Student: What surface of the target does this binder cover?

Tutor: It lies over a patch of strands and loops on a neoverrucotoxin subunit beta-like protein from ray-finned fish (Actinopteri), possibly a single domain of it. All structures and outcomes here are computed from models of the interface, not measured.

Student: The target sequence is: MLSSDACDLTHDLNTVCSALYLSEGNRKVKFKGVTKPYPDHPKRFARWLQVLCREGLSARCYWEIEWCVGVASLGVAYKGMSRKGSGIDSLLGHNDKSWCLWCFGSSSSSAWHNNNETVIPALRSPRVGVFLDWPAGTLSFYSVSSDAMTLLHTFHTTFTQPLYPGFRLGGYGSSVSIRQLE

The starting minibinder, 74 residues long, is: MIELSKEVAEKIAKEFEKYKKKKKNVALNIPPSPDDEDDGDFYEVFFNKDDKVKIFYNNEYLEMKFEEFKKLLQ

A model of the two together, with the target as the first chain:
């Protein structure tokens, strides 16, 4: 059912932090610990290991993420989110311009918006589904396995601008892949 | 396990004292050595409203009450 709302997403090379490496047609981002010589850009994250997707979403959209190793944040942000600072204004979910699911292995998870934490059950799978219903003002996260989808959290709000999917990595060798849905 | 140099631990304590009266969540990244390059190698340090410090590094984390953290500096 959600697959009928599937979105084809790619990471935006102009936003990616220089410590991150994009591959697989800009669908995979990885932290290798080696700085890439990306050109300077006003929209590039400077201090947090983050990237946004190219697509600004304002309709119904479903995408799936597979992540491995360590810490990840998976979410969405308005275009105007700060990029250069080392504080919460540039950190996904920790300001009023972004929403995310924060994941630490299979140990703990929480949902973040506007620097407020909601603790949620730990993930049981490295695969997360995200459903944005922009007109309805909801953003939902699912733990996805071969057999089931389990709702983890839903944000309820009024969205006022297009939302860009985004990701943060937190450990050497960690990666996030946007899954190709069929 | 997360291991902190005395220099990094002292910086964390200093930042906590600076922000404790604000009564909000605070997040910082702190390189393992302040003289080294910005290559994405950071401690991710969080102070929450409950006087706890959380530190994430290299796929591990440490969480404790700040008063307990301060005892490690003595």
């Amino acid at each position: 059912m959600l697959s009928s709302d599937a979105c084809d997403l790619t990471h935006d090379l102009n936003t990616v932090c220089s410590a991150l490496y994009l591959s697989e047609g800009n669908r995979k981002v990885k932290f290798k610990g080696v700085t890439k010589p990306y050109p300077d850009h006003p929209k590039r994250f400077a201090r947090w290991l983050q990237v946004l997707c190219r697509e600004g979403l304002s309709a119904r959209c479903y995408w799936e993420i597979e992540w491995c190793v360590g810490v990840a944040s998976l979410g969405v942000a308005y275009k105007g989110m700060s990029r250069k600072g080392s504080g919460i204004d540039s950190l996904l979910g920790h300001n009023d311009k972004s929403w995310c699911l924060w994941c630490f292995g299979s140990s703990s998870s929480s949902a973040w918006h506007n620097n407020n934490e909601t603790v949620i059950p730990a993930l049981r799978s490295p695969r997360v589904g995200v459903f944005l219903d922009w007109p309805a003002g909801t953003l939902s996260f699912y733990s996805v396995s071969s057999d089931a989808m389990t709702l983890l959290h839903t944000f309820h709000t009024t969205f006022t601008q297009p939302l860009y999917p985004g990701f943060r990595l937190g450990g050497y060798g960690s990666s996030v892949s946007i899954r190709q849905l069929e | 396990m997360i291991e902190l140099s005395k220099e990094v631990a002292e910086k964390i304590a200093k930042e906590f004292e600076k922000y404790k009266k604000k009564k909000k969540n605070v997040a910082l990244n702190i390189p393992p050595s302040p003289d080294d390059e910005d290559d994405g190698d950071f401690y991710e340090v969080f102070f929450n409203k409950d006087d706890k410090v959380k530190i994430f590094y290299n796929n591990e984390y440490l969480e404790m009450k700040f008063e307990e953290f301060k005892k490690l500096l003595q």

What does the binder substitution K49->R do?

Tutor: K49 is in a loop, with unknown contacts because the starting design cannot be placed reliably on the target. The ranking hardly moves, so the start remains the running best. R49 finds no lasting partner.

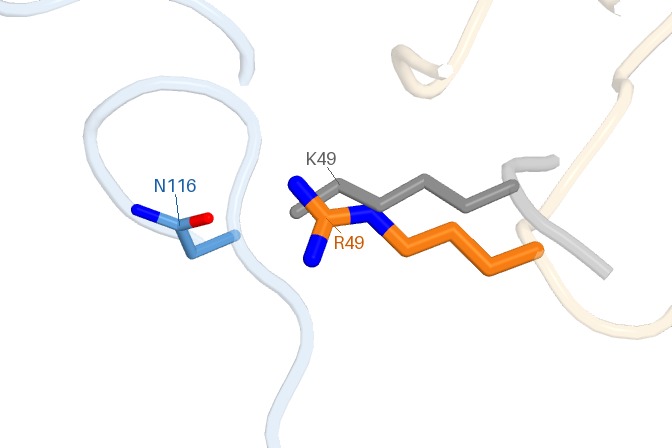
K49->R near target N116, with the old side chain gray, the new one orange and target residues blue. In every panel, a dashed line is a polar contact in that particular model; the text goes by what most predictions agree on, which may be fewer bonds.

Student: What about A27->V + K49->H?

Tutor: A27 is in the first strand and, like K49, has no contacts we can trust. The pair ranks worse. Its placement is also uncertain, so contacts cannot explain why.

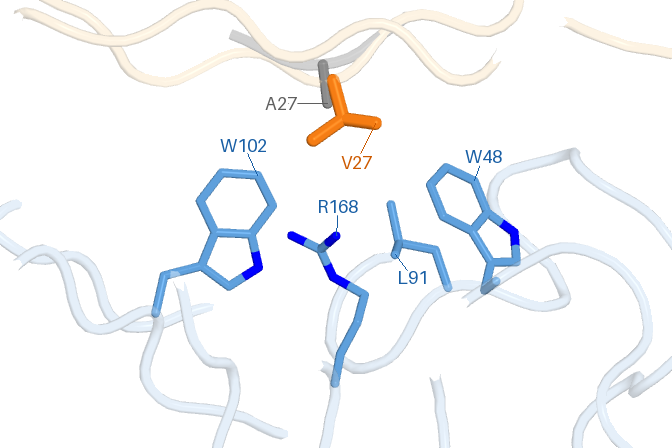
A27->V near target W48, L91, W102 and R168, with the old binder laid onto the new pose.

Student: And N29->Q, in that same strand?

Tutor: N29's partners are equally unknown. This design comes out ahead in the prediction and becomes the running best. Q29 hydrogen-bonds to the backbone and side chain of target R47 and rests against R47, W48 and S86. Its extra methylene probably brings the amide within reach.

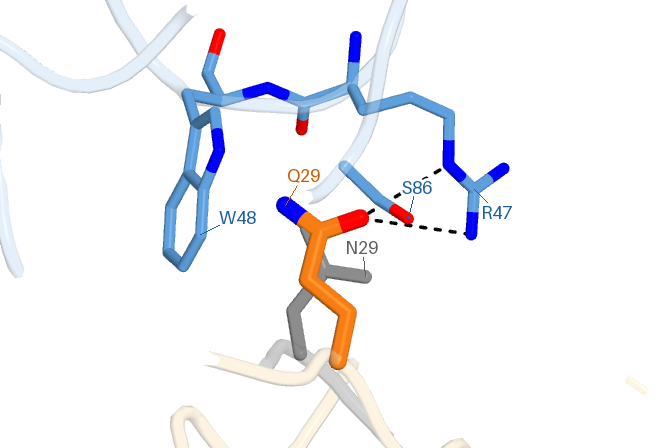
N29->Q with target R47, W48 and S86.

Student: How does D38->T + G40->R fare?

Tutor: Both are loop positions: D38 has no consistent contact, and G40 grazes target A19, F31 and L49. The result is about level, and neither is kept. T38 stays free, while R40 meets target A19. Gains and losses elsewhere may cancel.

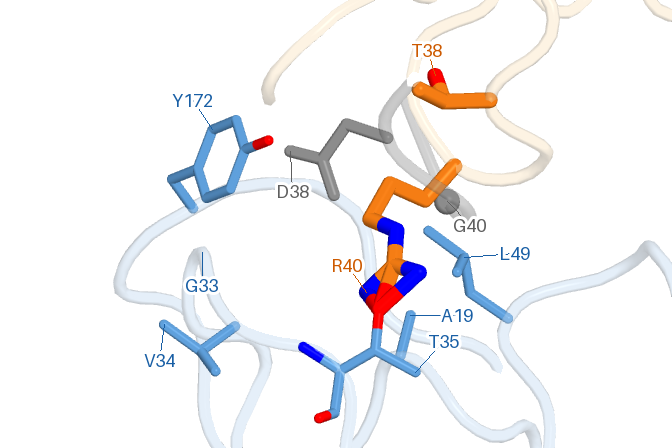
D38->T + G40->R with target A19, G33, V34 and L49.

Student: What happens with L28->F?

Tutor: L28, in the first strand, only brushes target W48. Predicted binding is essentially unchanged, so leucine stays. The ring merely skims target W48 and S86, apparently burying little.

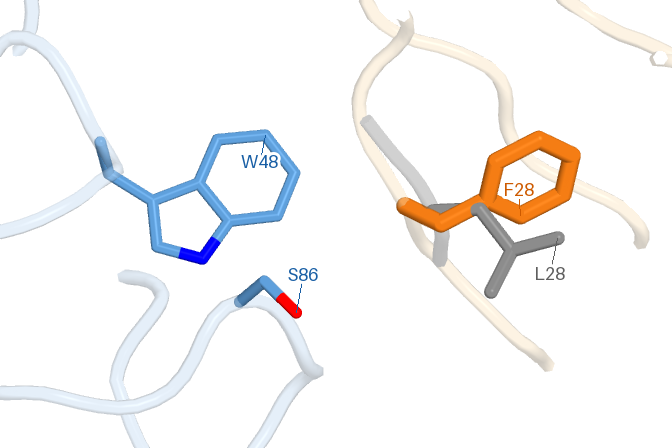
L28->F with target W48 and S86.

Student: And K54->N?

Tutor: K54, in the third strand, forms a salt bridge with target E117. The substitution is predicted to diminish binding, and the binder's placement becomes uncertain. A short, neutral amide probably lacks the reach and charge useful here.

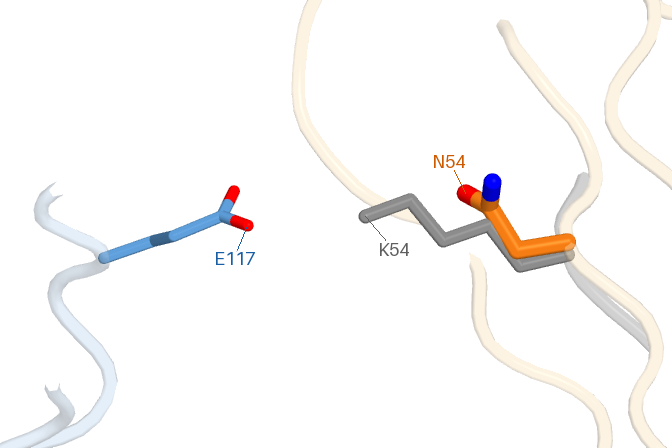
K54->N with target E117.

Student: What comes of A27->P + E44->K?

Tutor: A27 sits against target W48, as does E44 in the second strand, which also forms a salt bridge with target R168. This pair ranks far worse, with no dependable placement. Proline may disrupt the strand, and lysine may repel R168, but the round cannot separate them.

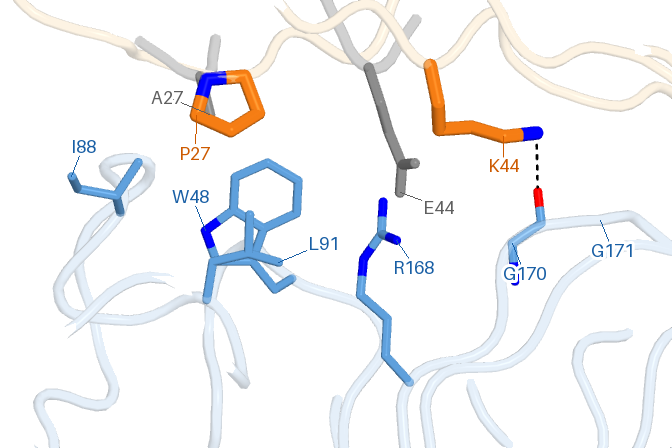
A27->P + E44->K with target W48, I88, L91 and R168.

Student: And E44->K + N59->L?

Tutor: E44 has those same partners. N59, in a loop, touches target G70 and G171 and hydrogen-bonds to the backbone of Y172. The design falls far behind in the prediction and cannot be placed with confidence. Charge reversal is a suspect common to both rounds, though leucine also removes a hydrogen-bonding amide.

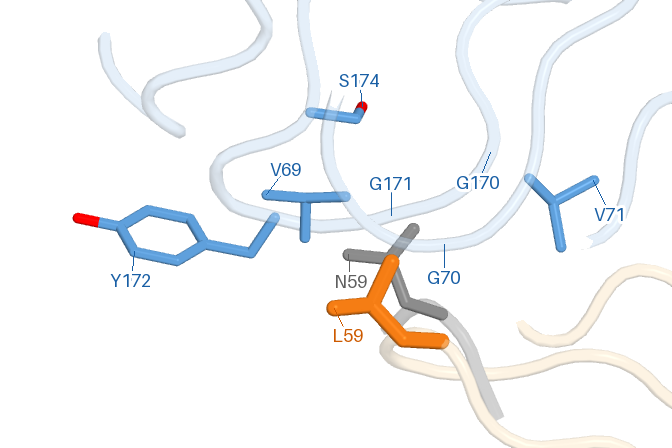
N59->L with target G70, G171 and Y172.

Student: What does F46->H do?

Tutor: F46, in the second strand, leans on target L91. Histidine is predicted to boost binding and joins Q29 in the running best. H46 lies against target W102 instead, where a smaller, polar ring may fit more comfortably.

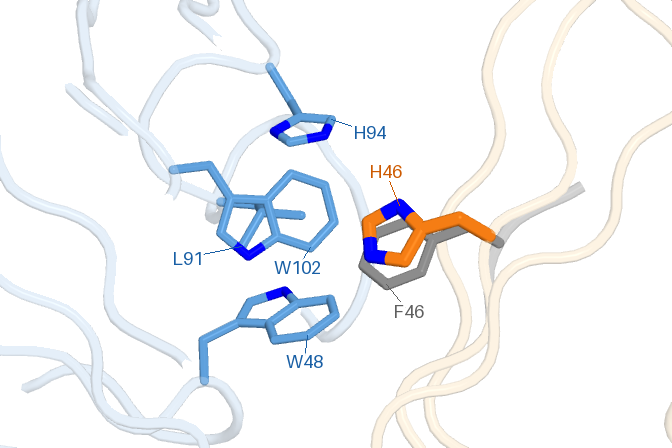
F46->H with target W48, L91, H94 and W102.

Student: How about L28->F + Y61->M?

Tutor: L28 grazes target W48, and Y61, in the fourth strand, grazes target S107. The pair roughly ties with the running best and is set aside. F28 remains peripheral, and M61 meets target F104. The binder shifts, gaining loop contacts with target R47 but losing Q29's hydrogen bond to that side chain, perhaps an even trade.

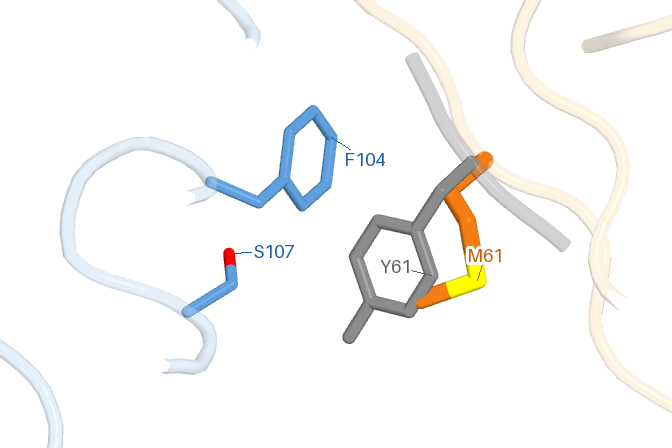
Y61->M with target F104 and S107.

Student: And P34->K + F56->V?

Tutor: P34 is a loop residue with no regular partner, while F56, in the third strand, presses on target V71, W102 and F104. The design comes out far ahead in the prediction, and both substitutions carry forward. K34 also lacks a partner, and V56 retains target V71 and W102. Binder K54 now reaches W102, and binder N59 gains a backbone hydrogen bond with target G170. The smaller valine may let the binder settle closer, but either substitution could be responsible.

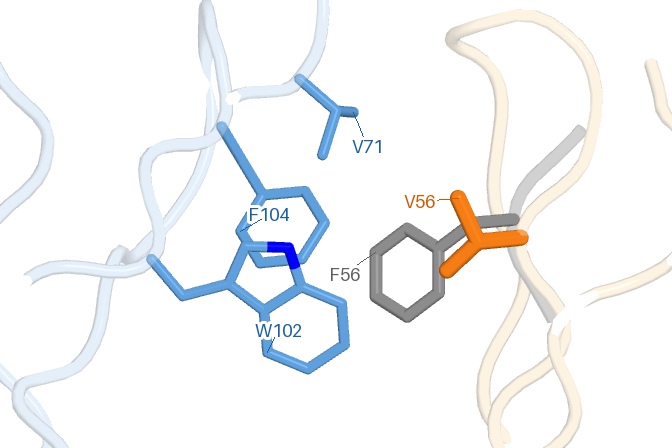
F56->V with target V71, W102 and F104.

Student: What about L28->F + D39->E?

Tutor: L28 still brushes target W48, and D39, in a loop, lightly touches target A19 and V34. This ranks better and becomes the running best. F28 and E39 only skim W48 and V34, respectively, but binder D38 gains packing and a hydrogen bond to the backbone of V34, and binder V56 meets target G170. Since L28->F alone is neutral in an earlier round, E39 may help by adjusting the loop, though it is never tested alone.

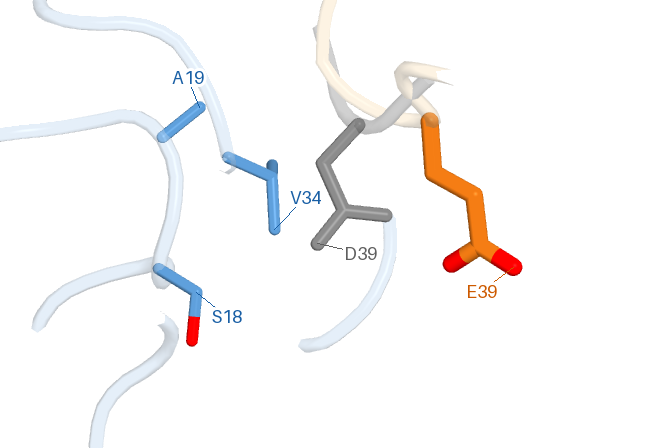
D39->E with target S18, A19 and V34.

Student: How does K54->R + N59->G do?

Tutor: K54 lies on target W102 and F104. N59 now nestles against target G70, G173 and S174, hydrogen-bonds to the backbones of V71 and G173, and pairs its own backbone with G170 and Y172. The design comes out behind in the prediction. R54 keeps its packing and adds a salt bridge to target E117, but G59 retains only the G170 bond. Losing asparagine's network probably outweighs the gain.

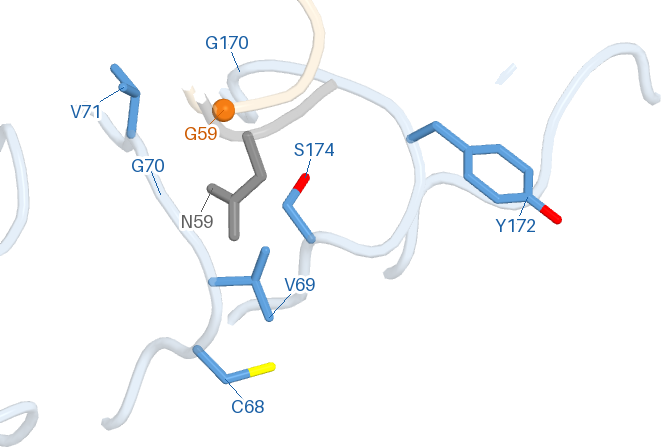
N59->G with target G70, V71, G170, Y172 and S174.

Student: And I30->V + N59->G?

Tutor: I30, in the first strand, makes no persistent target contact, and N59 holds the network just described. This pair ranks worse. V30 is likewise unengaged, and G59 again keeps only its bond to target G170. Together these rounds point toward glycine, which lacks the amide and may loosen the loop.

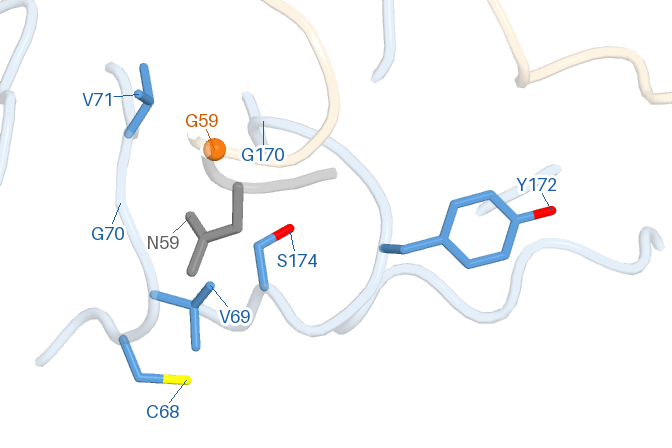
N59->G with target V69, G70, V71, G170 and Y172.

Student: What does Y61->M do alone?

Tutor: In the running best, Y61 rests on target V71 and F104 and hydrogen-bonds to S106 and S107, including the latter's backbone. Methionine is predicted to diminish binding. It keeps only F104 and has no hydroxyl for the serines. It may be tolerated in the earlier pair because tyrosine has little contact to lose there.

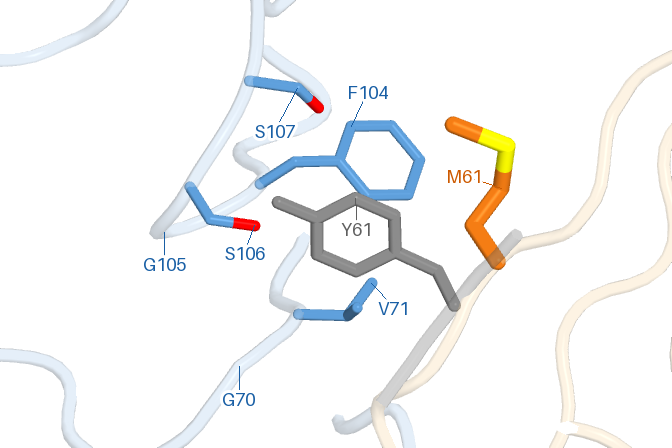
Y61->M with target V71, F104, S106 and S107.

Student: And N25->Q + Y61->H?

Tutor: N25, in a loop, touches target W112 and hydrogen-bonds with N115, while Y61 has the partners just named. The pair falls behind in the prediction. Q25 loses its hold, and H61 keeps target F104 and a bond to S107 but gives up V71 and S106. Either loss could matter.

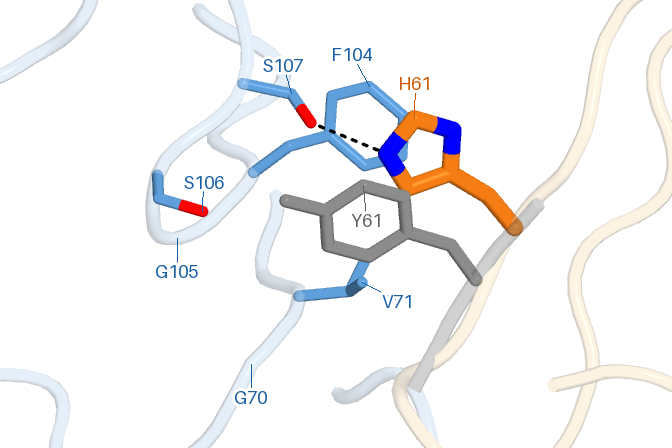
Y61->H with target V71, F104, S106 and S107.

Student: Which design is best overall?

Tutor: The one carrying L28->F + N29->Q + P34->K + D39->E + F46->H + F56->V. It ranks far better than the start and has a confidently predicted interface. Its sequence is: MIELSKEVAEKIAKEFEKYKKKKKNVAFQIPPSKDDEDEGDFYEVHFNKDDKVKIVYNNEYLEMKFEEFKKLLQ

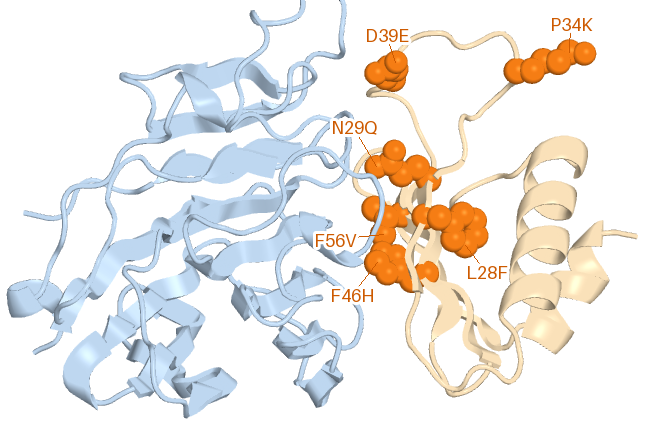
The whole final complex, with the target pale blue, the binder pale orange and side chains that differ from the start as orange spheres.

Student: So what does this target want from a binder?

Tutor: The predictions favor packing around its aromatic residues, supported by hydrogen bonds to its loops. Around target W48, that means a small A27, an aromatic F42, a Q29 long enough to bond with target R47, and an acidic E44 facing target R168. Across target V71, W102 and F104, it means the polar ring of H46, the long chain of K54 and probably a compact V56.

In the binder's loops, N58 and N59 pair with the target backbone around G170, with N59's amide adding further bonds. Binder N25 engages target N115, and binder D38 holds target V34. At binder position 61, tyrosine supplies both a ring for target F104 and a hydroxyl for S106 and S107.

The predictions disfavor asparagine at 54 and methionine in place of a well-engaged Y61. Lysine at 44, proline at 27, and glycine or leucine at 59 also look worth avoiding, although that evidence comes only from paired substitutions.